Student: The target is a YwqK family antitoxin from a Nocardioidaceae toxin-antitoxin system.

Target sequence: MTEPRLVPDSELDFDEDLVFTDGGKPFTGVAFEESAIRGRSEVTYRDGLQDGPARDWYPSGVLKGESWHVQGVPHGPAREYDESGKLREEATYSHGVRVLLRVLDDEGRIVREERIDPNGEAAQVLNRMRREYEWDEPTDR

Starting minibinder: DEEQMLANLAYLYYKAERSEDGVSKREIFEMARIVKEAYDDGVITEEQYEEYRSLIKELMKKNQ

Modelled complex:
Amino acid sequence: MTEPRLVPDSELDFDEDLVFTDGGKPFTGVAFEESAIRGRSEVTYRDGLQDGPARDWYPSGVLKGESWHVQGVPHGPAREYDESGKLREEATYSHGVRVLLRVLDDEGRIVREERIDPNGEAAQVLNRMRREYEWDEPTDR
Amino acid sequence: DEEQMLANLAYLYYKAERSEDGVSKREIFEMARIVKEAYDDGVITEEQYEEYRSLIKELMKKNQ
Repeated sequence: MTEPRLVPDSELDFDEDLVFTDGGKPFTGVAFEESAIRGRSEVTYRDGLQDGPARDWYPSGVLKGESWHVQGVPHGPAREYDESGKLREEATYSHGVRVLLRVLDDEGRIVREERIDPNGEAAQVLNRMRREYEWDEPTDR
Repeated sequence: DEEQMLANLAYLYYKAERSEDGVSKREIFEMARIVKEAYDDGVITEEQYEEYRSLIKELMKKNQ
């Protein structure tokens, strides 16, 4: 069973098309950074594009954020946490378009919620992307 | 929307220059995605594309 390549992100560069490379080759694997000031980050790539989870942590080790991409495009949940570990933002992306955003206060209450307008310009972009890319739709609550 | 893409790029650039602790990797990669999309859609020129690519490269080095 092949383990994913895990490399320091300092080994990565990118080409003219913003495809991320390691030694001039499109990178597949996980790139990480470990910093006493910024904490740890991990980003998953396939063929030089984000594909799969990306996460970062506060220096304390508490999860700071996570997101998902497919072929370099945001697709799936995106979550942001504060230093105490409380969820502060939760978004759902589909085909690069944010279809849902929730912002929470210190007590976990939703203080702002935005859903995509089915008659707006973003919905037109989403529909076009769906015709071009047949990815499973993310489930939101 | 061309104006929204440019605003997103300006915001990321501003954040990158003013952040004391650098910019997170997730934010750098989001900037790369937006820059590529803007160029492919004709929103920015090739010269602007090269300038943003150079900024992204500097941000990746700065976070080392």

Tutor: Every structure and change in binding here is predicted, not measured.

Student: What do the binder mutations R26->H and Y49->N do together?

Tutor: They are expected to hurt. In the starting design, our parent, R26 on helix 2 forms salt bridges with target D56 and E80. Binder Y49, on helix 3, rests against target L18 and hydrogen-bonds to the E16 backbone. The variant cannot be placed reliably, and either loss could be responsible.

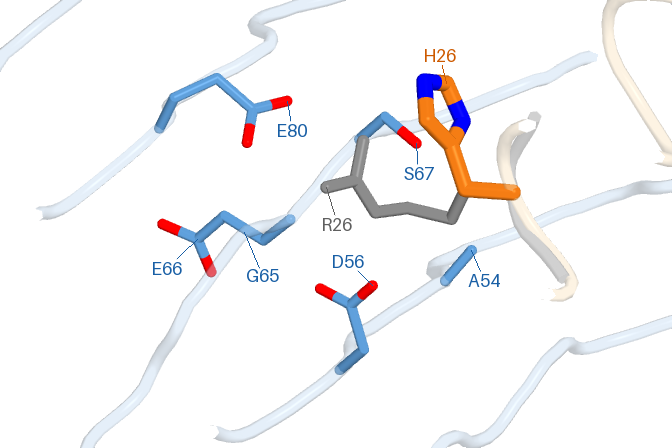
R26->H overlaid on the parent's pose near target D56 and E80, with the old side chain gray, the new one orange and target residues blue. Only one of the repeated predictions is pictured each time, with dashes for its possible hydrogen bonds; the text counts only contacts that most of the models share.

Student: What about R26->T with M60->Q?

Tutor: This pair is also expected to hurt, and the binding mode is uncertain. Threonine cannot form arginine's salt bridges, while glutamine puts a polar group where M60, on helix 3, meets target F14 and F20. Their effects cannot be separated.

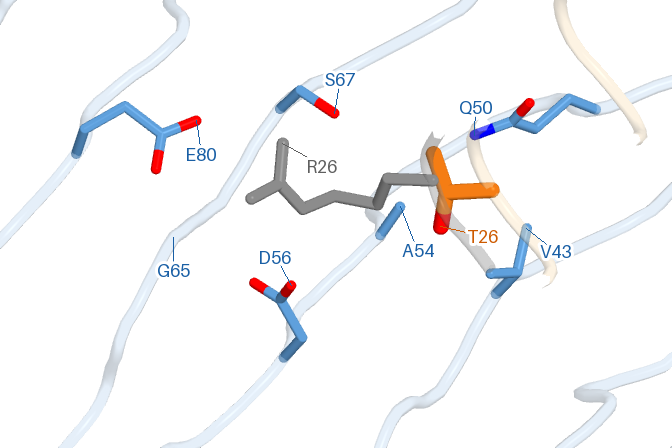
R26->T near target A54, D56 and E80.

Student: And E30->G, on helix 2?

Tutor: That is expected to help greatly, and the variant becomes the parent. The glutamate only grazes target H69 and P74, whereas the glycine backbone hydrogen-bonds to target Q50 and H69. Removing the side chain probably lets the helix approach more closely.

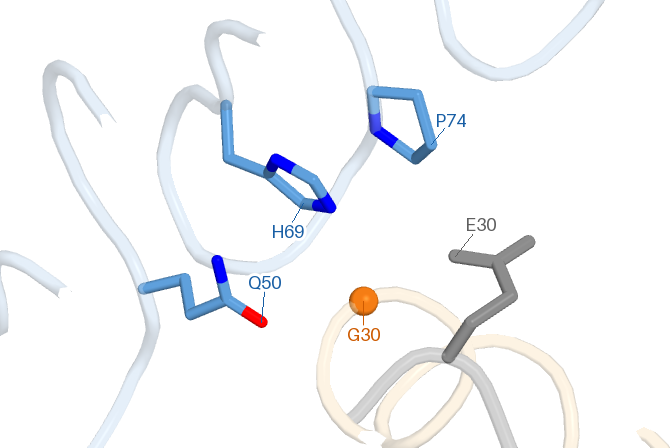
E30->G beside target Q50, H69 and P74.

Student: Does D1->H matter?

Tutor: Predicted binding is essentially unchanged, so the parent stays. At the binder's N-terminus, histidine trades a marginal contact with target E121 for packing against V125, apparently to little effect.

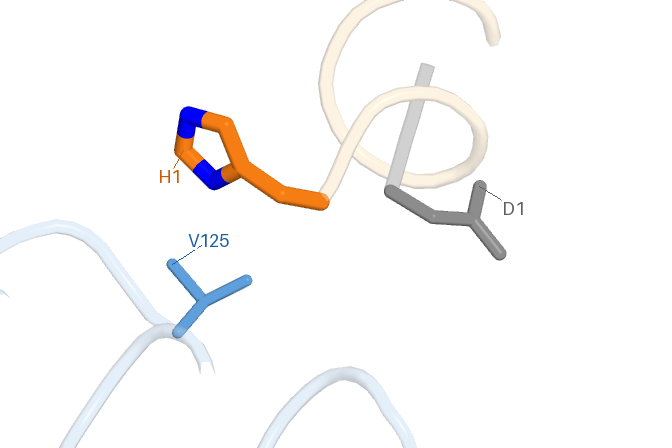
D1->H near target V125, with the parent overlaid on the variant's pose.

Student: How does K36->M with R53->I fare?

Tutor: It is expected to hurt badly. In the parent, K36 on helix 2 lies against target D17, and R53 on helix 3 against F14 and L18. Removing two positive charges near an acidic stretch may be costly, but there is no dependable model of this complex.

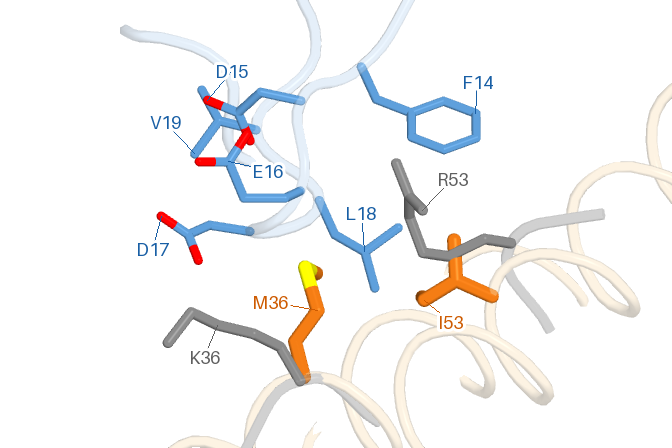
K36->M and R53->I overlaid on the parent's pose near target F14, D17 and L18.

Student: What happens with R26->K and L59->Y?

Tutor: Together they are expected to hurt a great deal. Lysine keeps the packing and the salt bridge to target E80, but loses the bridge to D56 and a hydrogen bond to S67. Arginine's branched tip can probably serve more partners at once. Binder position 59, on helix 3, also loses a faint contact with target R38, so lysine may not be the whole cause.

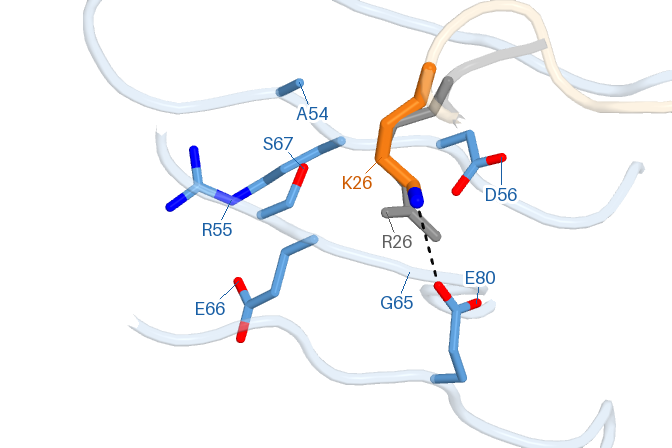
R26->K among target D56, S67 and E80.

Student: And G30->A with I34->T, both on helix 2?

Tutor: They are expected to hurt. Alanine retains the backbone hydrogen bond to target Q50 but not the one to H69, and threonine gives up isoleucine's packing against target P74. Even a methyl group may crowd position 30, though the lost hydrophobic contact could matter as much.

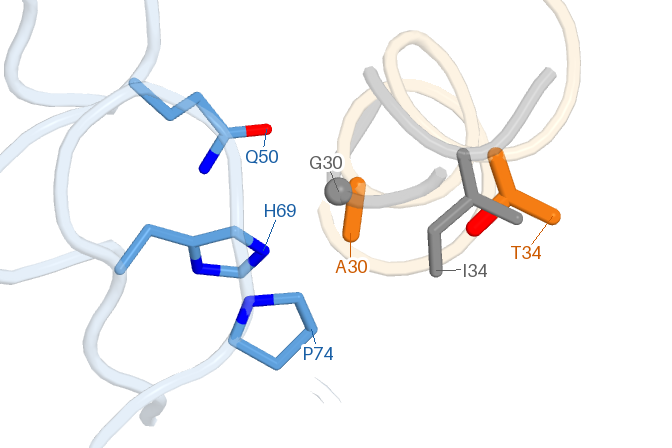
G30->A and I34->T near target Q50, H69 and P74.

Student: What does A32->Y do?

Tutor: On its own, it is expected to hurt severely. This helix 2 alanine sits against target L18, and the variant has no convincing bound arrangement. There is probably too little room for an aromatic ring.

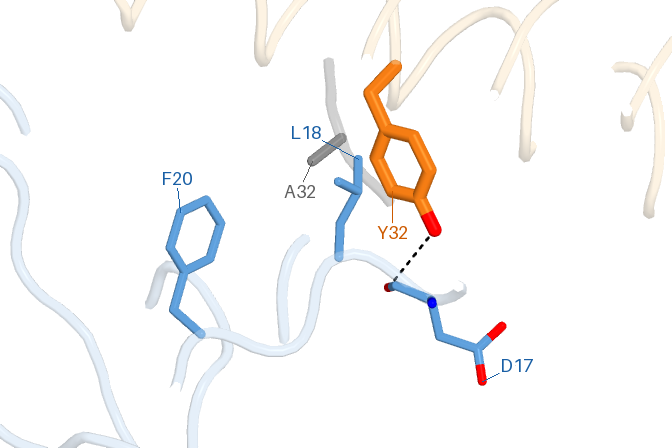
A32->Y beside target D17, L18 and F20.

Student: How about R26->Q with L59->V?

Tutor: That variant is expected to hurt considerably, and its placement is unreliable. Glutamine can hydrogen-bond but lacks the charge to pair with target D56 and E80. Since binder L59 hardly reaches the target, position 26 is the likelier cause, though it is not isolated here.

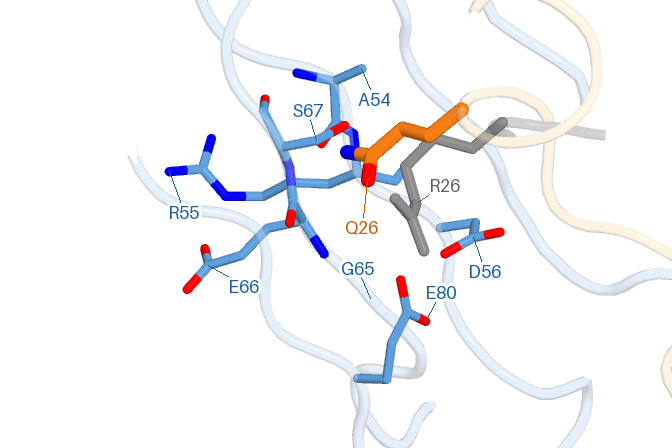
R26->Q overlaid on the parent's pose near target D56, S67 and E80.

Student: What comes of F29->H, on helix 2?

Tutor: It is expected to make little difference and is not kept. Histidine preserves the contact with target F20, adds packing against V43 and Y45, and hydrogen-bonds to D9 and Y45. However, binder G30 loses its bond to target Q50, so gains and losses may cancel.

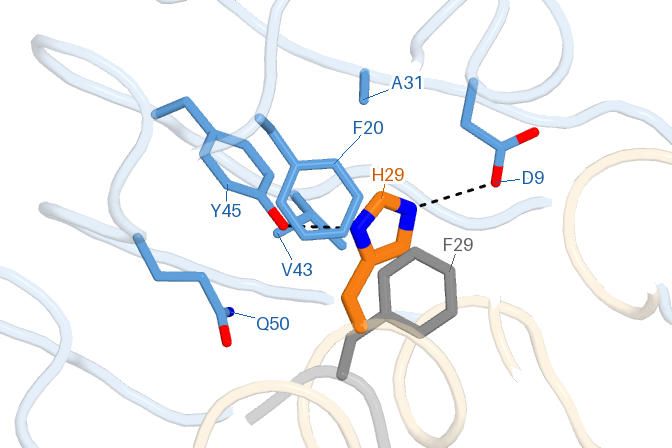
F29->H among target D9, F20, V43 and Y45.

Student: And R26->F alone?

Tutor: It is expected to hurt greatly, leaving no trustworthy pose. This variant isolates position 26, and suggests that a bulky, uncharged ring cannot replace a positive group between target D56 and E80.

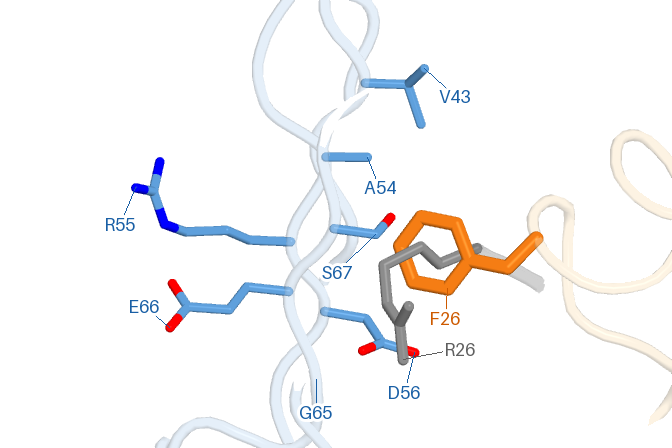
R26->F near target A54, D56 and S67.

Student: What about R33->Y, further along helix 2?

Tutor: Tyrosine is expected to hurt. The binder's arginine hydrogen-bonds to target Y133 and the Q71 backbone. The ring lies against target V73 and P74 but makes neither bond, and that packing apparently does not compensate.

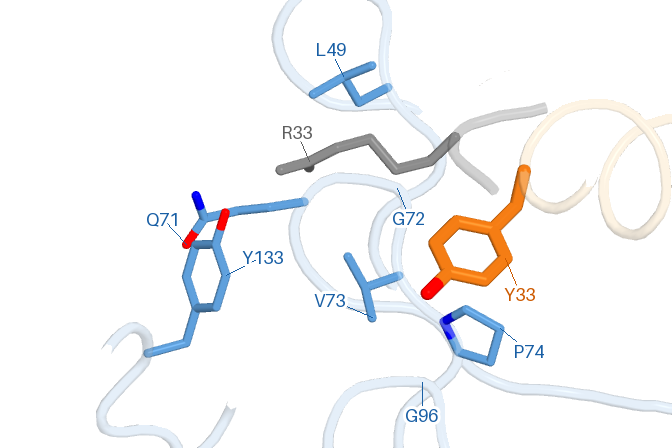
R33->Y near target Q71, V73, P74 and Y133.

Student: And R33->Q?

Tutor: That is expected to hurt badly, with no well-defined complex. Glutamine is polar but shorter and neutral, so arginine's reach toward target Q71 and Y133, or its charge, may be what counts.

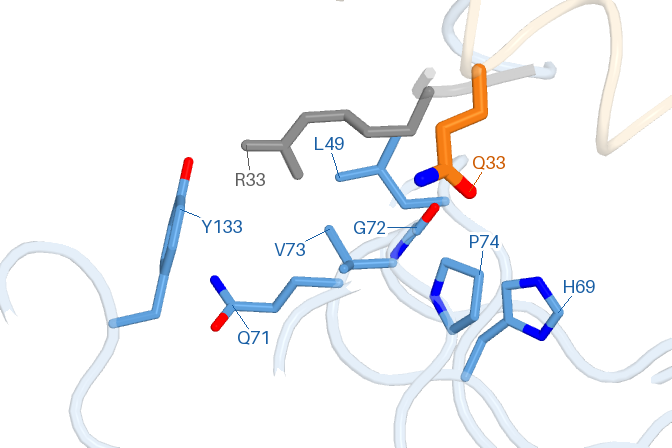
R33->Q near target Q71, G72, V73 and Y133.

Student: What if R33->N comes with I34->V?

Tutor: The combination is expected to hurt severely. Asparagine is shorter still, and valine trims the side chain that touches target P74. Both could weaken this patch, but the variant's position is too uncertain to tell.

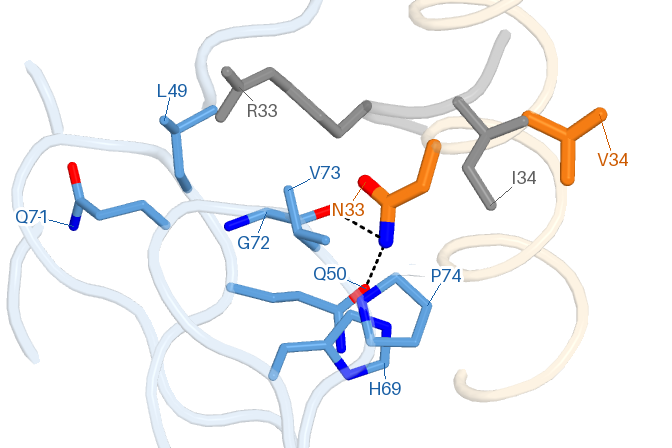
R33->N and I34->V near target Q71, V73 and P74.

Student: How does F29->A turn out?

Tutor: It is expected to help, and joins E30->G in the parent. Phenylalanine leans on target F20, whereas alanine meets V43 and Q50 as the binder shifts. Binder D21, in a loop, gains packing against target I37 and a backbone hydrogen bond to R38. The smaller side chain may let the whole binder settle differently.

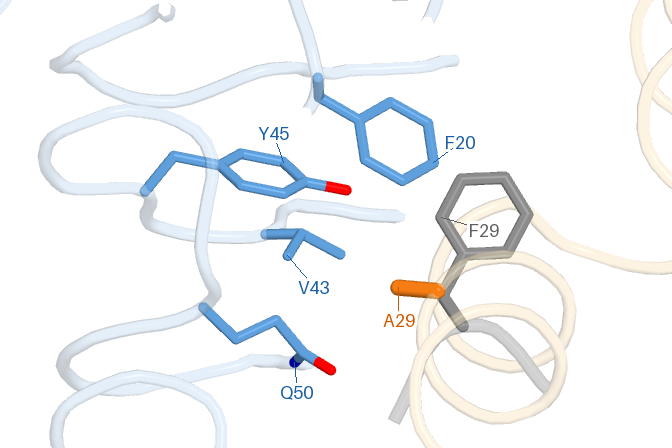
F29->A among target F20, V43, Y45 and Q50.

Student: What about K25->A with M60->K?

Tutor: This pair is expected to help, and both carry forward. Binder position 25, on helix 2, gives up its salt bridge to target D9 and its hydrogen bond to Y45. The new K60 loses methionine's contact with target F20, but takes over the D9 bridge and hydrogen-bonds to the backbones of D9 and L12. The charge may be better placed on helix 3, though neither mutation can be credited alone.

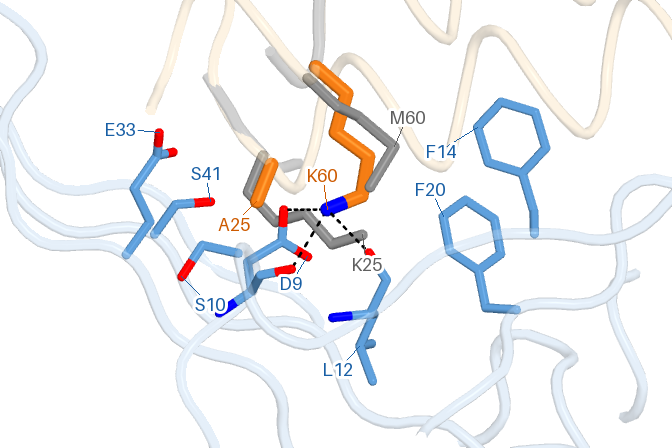
K25->A and M60->K near target D9, L12, F14 and F20.

Student: And A29->K with K57->R?

Tutor: They are expected to hurt greatly. Binder K29 gains a salt bridge to target D9 and a hydrogen bond to Y45, while R57 on helix 3 keeps lysine's contacts with target D13 and F14. Some packing disappears elsewhere, but the contacts do not explain so large a setback.

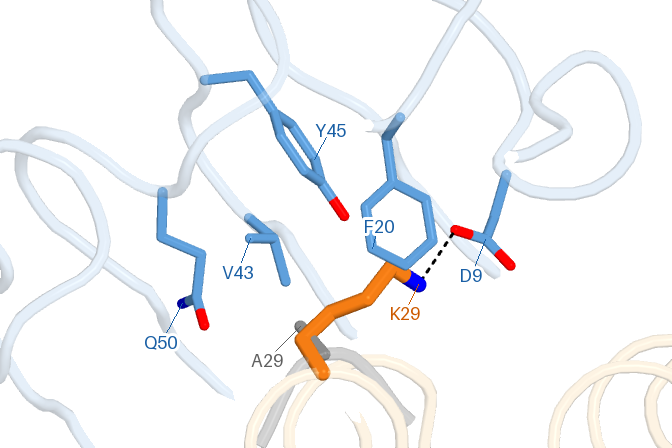
A29->K among target D9, F20, V43 and Y45.

Student: What do V35->T and R53->K do?

Tutor: They are expected to help, and both are kept. Threonine on helix 2 touches target L18 just as valine does. Lysine stays against target F14 and L18 and adds a hydrogen bond to the E16 backbone. Binder R33 also gains bonds to the backbones of target D17 and L18. A better hold on this stretch may explain the gain, which belongs to the pair.

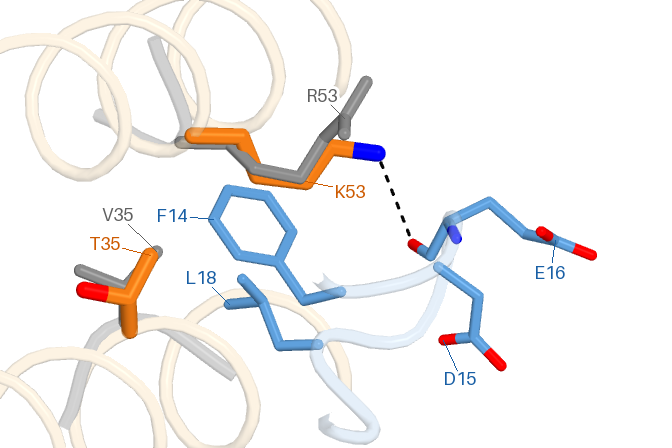
V35->T and R53->K near target F14, E16 and L18.

Student: Which design is best overall?

Tutor: The one carrying K25->A, F29->A, E30->G, V35->T, R53->K and M60->K. It is predicted to bind far better than the starting design, with a confidently modelled interface.

Final sequence: DEEQMLANLAYLYYKAERSEDGVSAREIAGMARITKEAYDDGVITEEQYEEYKSLIKELKKKNQ

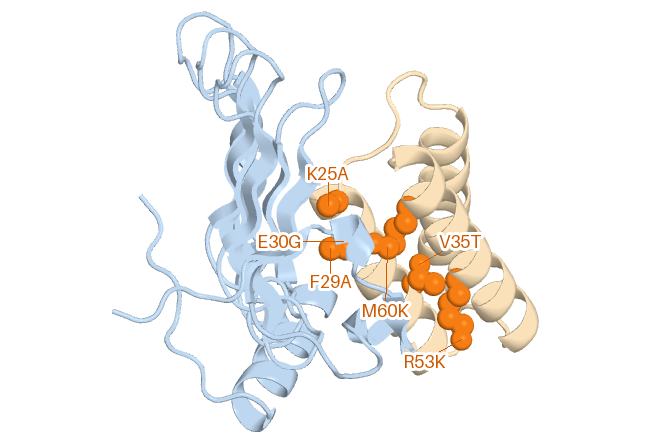
The final complex, with the target pale blue, the binder pale orange and side chains that differ from the start as orange spheres.

Student: So what does this target want from a binder?

Tutor: The predictions favor arginine at binder position 26, pairing with target D56 and E80, and at 33, where it reaches the target's backbone. Nearby, they favor small residues that appear to let helix 2 sit close: glycine at 30 and alanine at 29 and 32.

Target F14 and L18 offer a hydrophobic patch, covered by binder T35, Y49, K53 and I56. Along the acidic residues around it, the favored design places lysines: K36 against target D17, K57 pairing with D13, and K60 with D9, accompanied by alanine at binder position 25.

The predictions argue against replacing either of the two arginines, putting a large ring at 32, or restoring glutamate at 30. They also disfavor making 36 and 53 hydrophobic together. Extra contacts alone are a poor guide: at binder position 29, the predictions prefer alanine to a histidine that touches more of the target.